# Side chains and strand pairing at a minibinder interface with CheW

A binding site built largely from β-strands poses a mixed chemical problem. Exposed backbone groups need precisely aligned hydrogen-bond partners, while nonpolar side chains must be covered without stranding nearby charges away from water. The bacterial chemotaxis protein CheW presents such a surface, with isoleucines and valines lying among acidic residues and a few arginines.

The target sequence is: MAPSTGSPLQPSSPSAGSPASPSRPFFEYLAVRAGEQWFAVDVQATVEIRGPETFDRPGSEGRLTLTVRENALRVVDLRRLSGLTPFTYTCPAMALVRAGMDVIGLAVDEVGDIESVPRKQLRADNPLGYVFCSQSIAMPDKREIPLIDPMLLIAA

The starting design, an 87-residue minibinder, is: PPVRIASVSFPEPIRRIGDNENGRGRYEVLLVIDVLAAERVSPAELRAAVAESASHFGRSFARVLLEAADSYEGEARVEFRGTIDAR

Here is the predicted structure of the unmutated complex.
């Protein structure tokens, strides 16, 4: 007697009580400002946020540094890189950002909120032409937000 | 002011745990907060410092920093695991 045709299903055995909904693919960034221009930094590359800082006194080489917990970190002035009047002695805010094996201090006018966008809004272009950016975020309101590449900050 | 939040750091990657009411992400985060003060700080004083510092750390962090202040015991460095909402 042949059994009835029925394809056996090979169901996955989910864990009891586990919701199965996958996360939507998103890009999370920290907003930072120099002058009137907002930039994005991958939040996963952001190590620390600091308020107002006074830079270390320049050494013989004149390099900007900030000593954090007895470690001197290189400081990159986002105003200077953006073609604006640079900071001199102080900045109102700083984001510590991972660039490869280094952590650098990104001096900015303001640290904003964490934002989340669908990854499809990321573009492999640089419409505003900043040398420290290679991607941008296309916003629904037609704004384009340049995405800072931390490795390009240390080359600059 | 005699009490200031010197820094907020994220020793672990933030992790998306769901959507908030606006459909943006809700994230679990471990914060390390360095508190700068000349004297011992009460929870009320830390809460006031958080409110004054909100423009320096973005509003995404304000709620979780207030939650950390509620459990604060006067230490100069606070570890607090909480949630933040993306905008």
């Amino acid at each position: 007697m042949a059994p009835s045709t029925g394809s056996p299903l090979q169901p996955s055995s989910p864990s009891a009580g586990s919701p199965a909904s996958p996360s939507r693919p998103f890009f999370e960034y920290l907003a930072v400002r120099a002058g009137e221009q907002w930039f994005a930094v991958d939040v996963q590359a952001t190590v620390e946020i600091r308020g107002p800082e006074t830079f270390d006194r320049p050494g013989s080489e004149g390099r900007l540094t900030l000593t954090v917990r007895e470690n001197a970190l290189r400081v990159v002035d986002l105003r200077r890189l953006s073609g604006l009047t640079p900071f001199t002695y102080t900045c109102p805010a700083m984001a510590l950002v991972r660039a490869g094996m280094d952590v650098i201090g990104l001096a900015v006018d303001e640290v904003g909120d964490i934002e989340s966008v669908p990854r499809k809004q990321l573009r492999a272009d640089n419409p505003l032409g900043y040398v420290f950016c290679s991607q941008s975020i296309a916003m629904p309101d037609k704004r384009e937000i340049p995405l800072i590449d931390p490795m390009l900050l240390i080359a600059a | 002011p005699p009490v200031r939040i010197a820094s907020v750091s994220f020793p672990e990657p933030i992790r998306r745990i769901g959507d908030n009411e606006n459909g943006r992400g809700r994230y679990e985060v471990l914060l390390v907060i360095d508190v700068l003060a000349a004297e011992r700080v009460s929870p009320a004083e830390l809460r006031a410092a958080v409110a004054e510092s909100a423009s320096h750390f973005g509003r995404s962090f304000a709620r979780v920093l207030l939650e950390a202040a509620d459990s604060y015991e006067g230490e100069a460095r606070v570890e607090f695991r909480g949630t933040i909402d993306a905008r």

All structures and effects on binding described here are computed predictions, not laboratory measurements. Each round adds mutations to the running best, and they are carried forward only if the variant ranks better.

## The acidic surface and the first strand

Round 1 introduces G25S, Y27K and S60M, and the variant ranks far worse than the starting design. On the binder's third strand, Lys27 exchanges the tyrosine's hydrogen bond to target Glu28 for a salt bridge, and Ser25 comes to rest against the same glutamate. In the second helix, Met60 loses the serine's hydrogen bond to the backbone of target Ile114. A new charge pair may be poor compensation for an aromatic ring or a compact glycine.

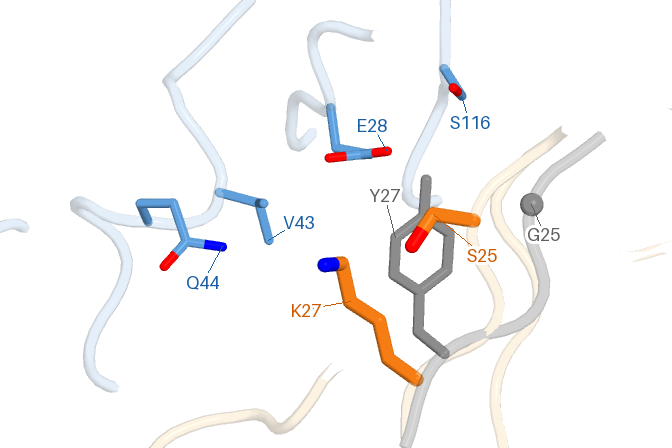
Y27K and G25S are shown near target Glu28, Val43, Gln44 and Ser116, with old side chains gray, new ones orange and target residues blue. Here and below, any dashes link polar atoms that lie close in one sampled model; the text goes by what most predictions agree on, which may be fewer bonds.

In round 2, F10V, R24M and F61I also rank far worse. Binder Phe10 normally lies along target Thr46 to Ile49, Phe61 covers target Ile49 and Ile114, and binder Arg24 only grazes target Ser116. The variant cannot be placed reliably, plausibly because shrinking both phenylalanines removes too much nonpolar surface.

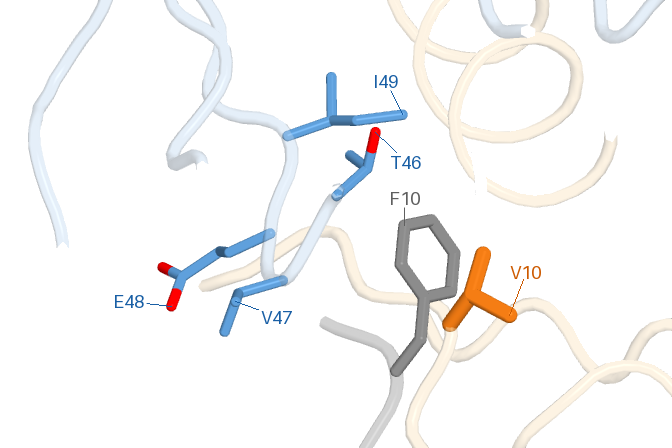
F10V is laid onto the earlier pose beside target Thr46, Val47, Glu48 and Ile49.

## The second helix and the C-terminus

Round 3 combines D19T, F61N and R87L, which rank far worse. Polar Asn61 scarcely reaches target Ile49 and Ile114, while the terminal Leu87 gives up both the salt bridge to target Asp113 and backbone pairing with Ile114. Binder position 19 has no persistent contact in either form, so the other mutations are likelier causes.

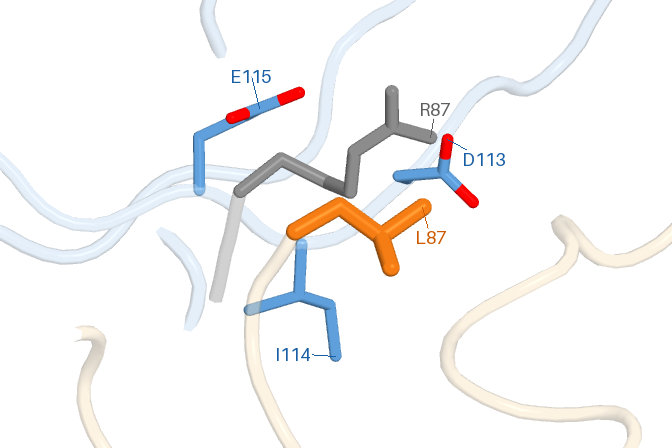
R87L is shown beside target Asp113, Ile114 and Glu115.

With V8M, F61W and I84Y, round 4 ranks worse. The larger side chains add contacts: Met8 meets target Ile49, Trp61 hydrogen-bonds to the backbone of target Gly112, and Tyr84 bonds to target Asp113 and Ile114. However, binder Ile14 leaves target Val43 and His56 leaves target Gly51, suggesting that the extra bulk disturbs the fit elsewhere.

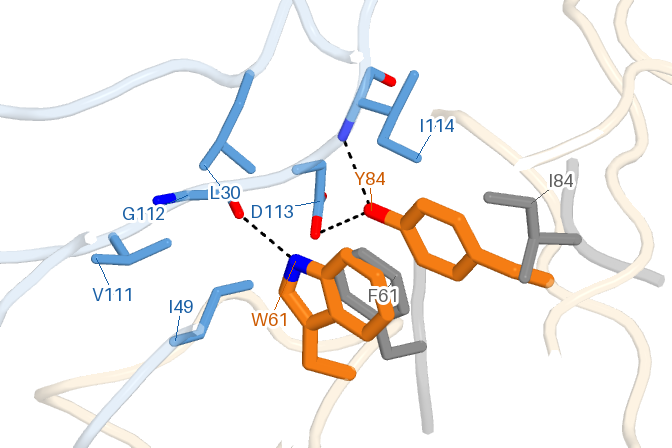
F61W and I84Y appear among target Leu30, Ile49 and Val111 to Ile114.

## The strand edges and the loop between the helices

F10L and F57E, the mutations of round 5, rank worse. The binder shifts, moving the backbone pairing of its residue 10 from target Val47 to Ile49. Leu10 covers less of that strand than phenylalanine does, and Glu57 abandons the loop's packing against target Ile49 and Arg50. A carboxylate may suit this partly nonpolar, largely acidic neighborhood poorly.

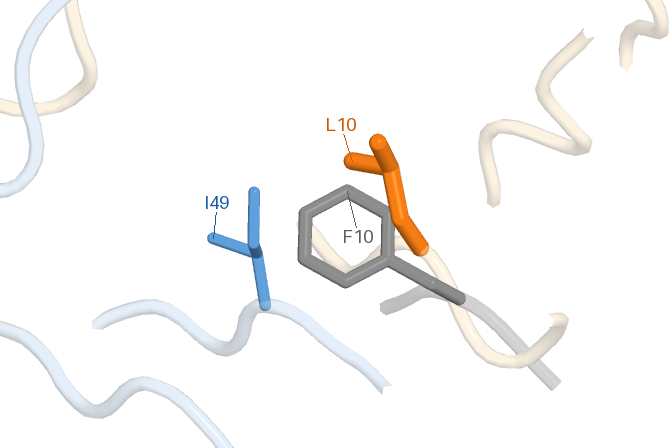
F10L is shown at target Ile49, with the old binder laid onto the new pose.

Round 6 makes R77Q and R87W, and the variant ranks better, replacing the starting design as the running best. Gln77, on the fourth strand, removes a positive charge from beside target Arg69. Trp87 forfeits the salt bridge to target Asp113 but still lies against it, and its backbone now pairs with target Ser116 as well as Ile114. Either reduced repulsion or longer pairing could explain the gain.

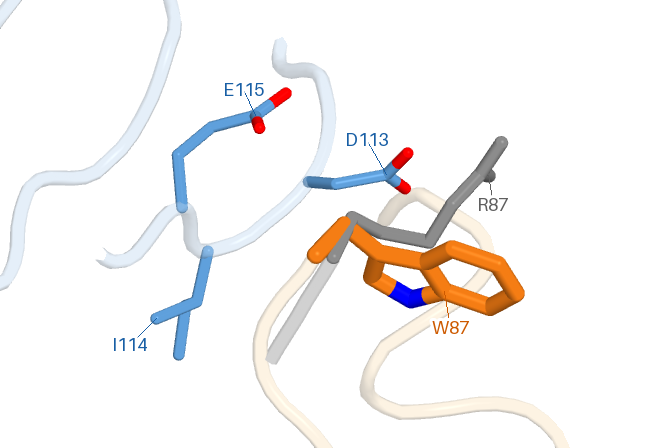
R87W is shown against target Asp113, Ile114 and Glu115.

Adding F57M, R59P and G82A in round 7 gives a design that ranks better again, and all three are kept. Met57 touches the target only lightly, Pro59 loses the arginine's salt bridge and backbone hydrogen bond to target Asp113, and position 82 remains without a lasting contact. The benefit may instead come from a change in register, the alignment of the paired strands. Binder Val8 now pairs with target Gly51 instead of Ile49, and Phe10 with Ile49 instead of Val47. Round 5 shows a similar shift, so this register alone is insufficient.

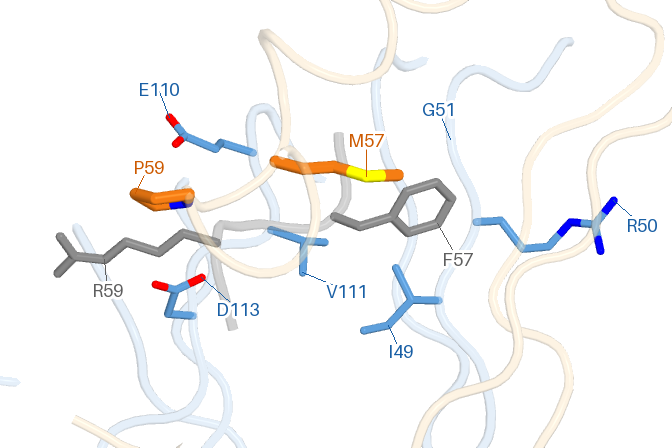
F57M and R59P appear near target Ile49 to Gly51, Glu110, Val111 and Asp113.

Round 8, with V8I and P59R, ranks far worse than this running best. Arg59 recovers its backbone hydrogen bond to target Asp113, but the first strand slips back, pairing Ile8 with target Ile49 and Phe10 with target Val47. The reversal suggests that overall alignment matters more than the recovered bond, although either mutation could cause it.

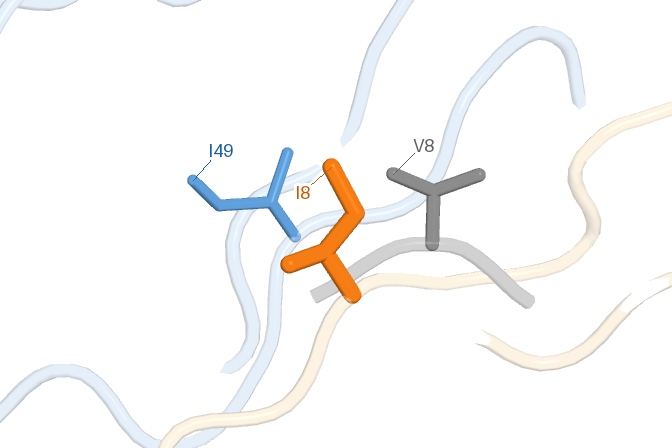
V8I is shown at target Ile49, with the old binder superimposed on the new pose.

## The nonpolar patch and its rim

In round 9, P13V, P59I and A86D rank far worse. Both prolines have only marginal target contacts beforehand, whereas Ala86 rests on target Ile114, and no dependable pose emerges afterward. Replacing the prolines may loosen the binder's backbone, and aspartate may fit poorly beside the isoleucine, but neither explanation is isolated.

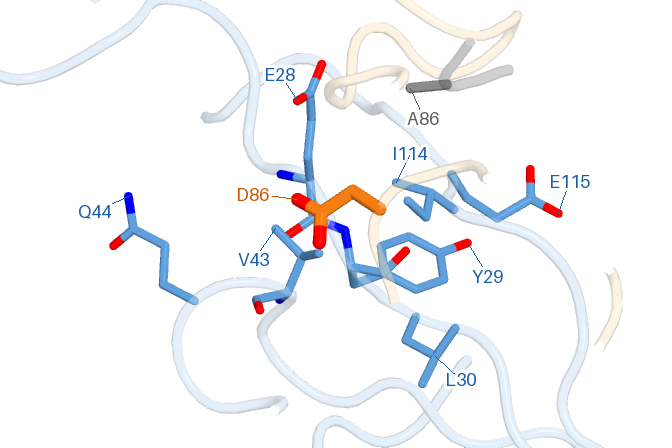
A86D is laid onto the earlier pose near target Glu28, Leu30, Val43, Ile114 and Glu115.

Round 10 pairs F61I with A86E and ranks about the same, so neither is retained. Ile61 only brushes the patch around target Leu30 and Ile49 that phenylalanine covers. Glu86 lies near the like charge of target Glu28, but packs against Glu115 and forms hydrogen bonds with Ser116. Gains at the rim may offset losses at the center.

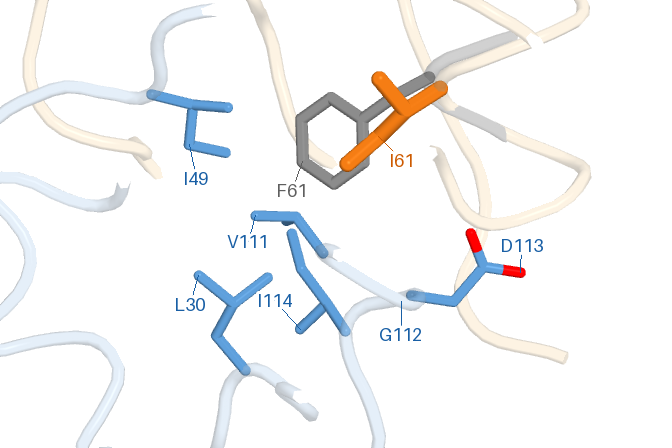
F61I is shown among target Leu30, Ile49 and Val111 to Ile114.

S53L and H56Y leave the ranking essentially unchanged in round 11. Both lie in the first helix, where Leu53 keeps the contact with target Pro52. Tyr56 loses histidine's hydrogen bond to the backbone of target Asp109, yet preserves packing against Pro92 and backbone pairing with Val111. These preserved contacts may explain the tolerance.

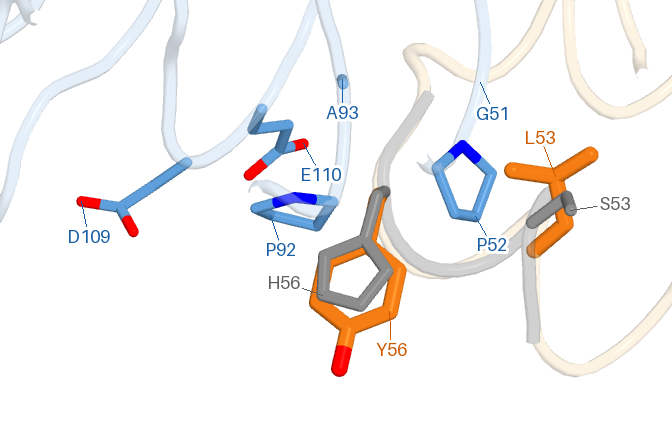
H56Y and S53L appear near target Gly51, Pro52, Pro92 and Asp109.

Round 12 brings Y27F, S60D and A86V, and again ranks about level. Phe27 loses the hydrogen bond to target Glu28 while retaining ring contacts with Glu28, Val43 and Ile114. Asp60 places a like charge beside target Asp113, and Val86 extends its packing to target Glu115. Together with round 1, this suggests that the ring at position 27 matters more than its hydroxyl.

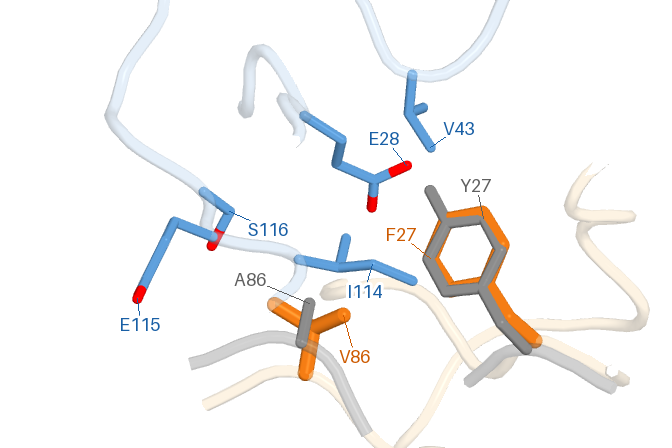
Y27F and A86V are shown with target Glu28, Val43 and Ile114 to Ser116.

## The first strand and neighboring backbone contacts

The round 13 variant, carrying F10W, S53H and I84M, ranks far worse. Trp10 spreads over target Thr46 to Ile49 but loses backbone pairing with Ile49, which reverts to binder Val8. His53 contacts target Gly51 in place of Pro52, and Met84 loses hold of target Ile114. As in round 8, a poorer ranking accompanies the original register, which the bulky indole may encourage.

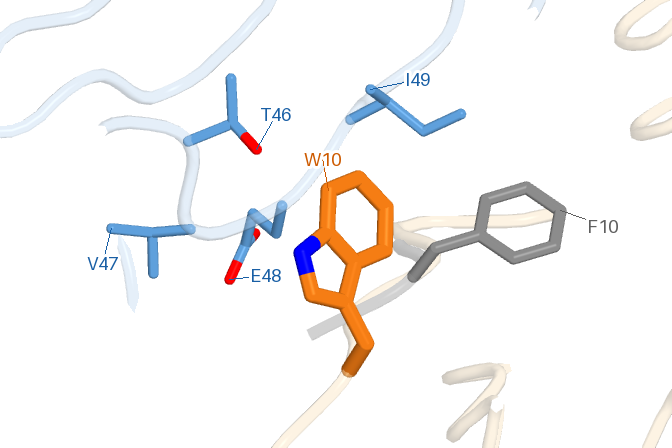
F10W appears along target Thr46 to Ile49, with the old binder laid onto the new pose.

Round 14 introduces S9D, G25K and G58P, and ranks far worse. In the running best, Ser9 lies against target Arg50, while the backbones of Gly25 and Gly58 bond to target Glu28 and Val111, respectively. The variant's placement is too uncertain to assign contacts. Losing the glycines is a plausible cause, since lysine needs more room and proline restricts the backbone and lacks an amide hydrogen.

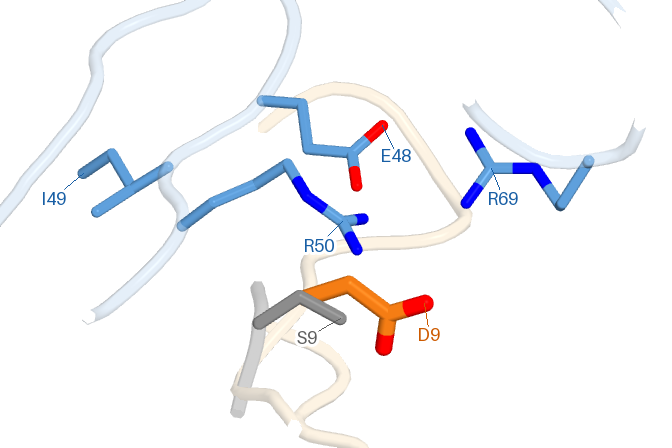
S9D is laid onto the earlier pose near target Glu48, Ile49, Arg50 and Arg69.

## The target strand from Asp113 to Ser116

In round 15, S7D, I14P and W87R rank better and pass into the running best. The restored Arg87 keeps backbone pairing with target Ile114 and Ser116 while forming salt bridges to Asp113 and Glu115. Pro14 retains only the Ile114 contact of its predecessor and may stiffen its loop, while Asp7 loses serine's faint contact with target Arg50. Charge complementarity is an attractive explanation, but its share cannot be separated from theirs.

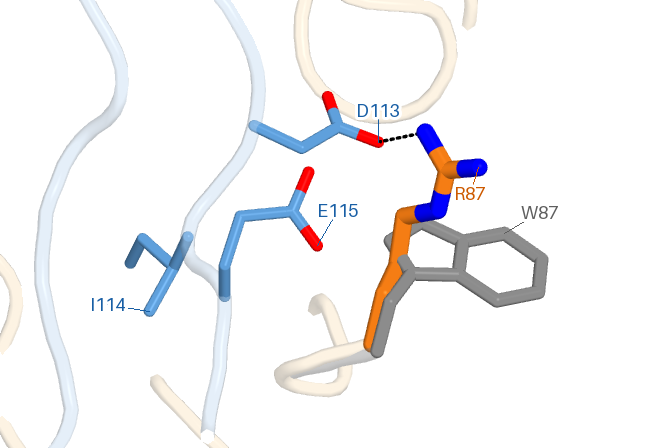
W87R is shown beside target Asp113, Ile114 and Glu115.

P59G and R87H, in round 16, rank about the same. Gly59 gains a backbone hydrogen bond to target Asp113. His87 loses the salt bridges but keeps its packing and its pairing with target Ile114 and Ser116. Unless glycine compensates, the terminal backbone pairing appears more important than the charge.

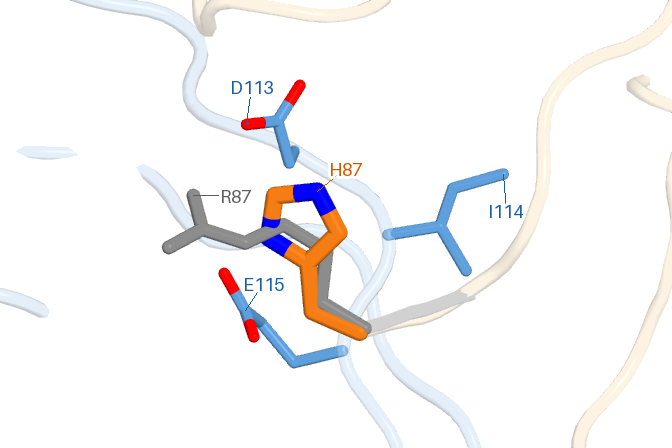
R87H is shown beside target Asp113, Ile114 and Glu115.

Round 17 combines R24K, S53A and A86V, with no appreciable change in rank. Binder Lys24 still lies against target Phe26 and Ser116, though without arginine's hydrogen bond. Ala53 settles against target Pro52 and Val86 reaches target Glu115 and Ser116, while binder Ile84 loses contact with target Ile114. These small exchanges appear to balance, and none is kept.

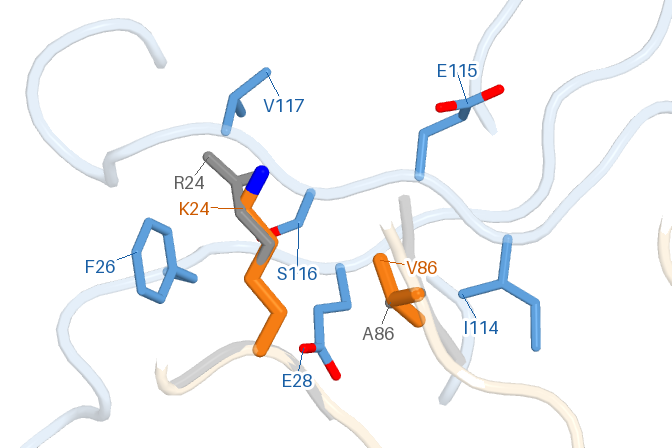
A86V and R24K appear near target Phe26, Glu28 and Ile114 to Val117.

## The interface as a whole

The best design is that of round 15, which ranks far better than the start and has a confidently predicted interface. It carries S7D, I14P, F57M, R59P, R77Q and G82A, with position 87 returned to arginine.

Its sequence is: PPVRIADVSFPEPPRRIGDNENGRGRYEVLLVIDVLAAERVSPAELRAAVAESASHMGPSFARVLLEAADSYEGEAQVEFRATIDAR

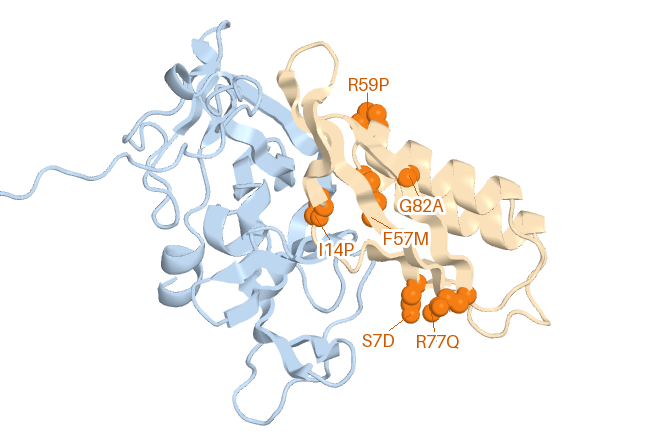
The final complex shows the target in pale blue and the binder in pale orange, with side chains that differ from the start as orange spheres.

The predictions favor a binder that engages both target strands through its backbone. Binder Val8 and Phe10 pair with target Gly51 and Ile49, His56 and Gly58 with target Val111, and residue 87 with target Ile114 and Ser116. Between them, binder Phe10, Phe61, Ile84 and an aromatic ring at position 27 cover the nonpolar surface around target Ile49 and Ile114. Arginine at position 87 complements target Asp113 and Glu115, although histidine appears acceptable. The favored combinations also include Pro14, Met57, proline or glycine at 59, and a neutral residue at 77, which avoids repelling target Arg69.

Because every mutation is tested alongside others, the cautions remain inferences. The predictions disfavor resizing binder Phe10, placing a polar or larger residue at 61, replacing Gly25 or Gly58, and returning the first strand to its original register. Above all, they favor side chains that preserve backbone pairing and nonpolar cover over those that add a local contact at their expense.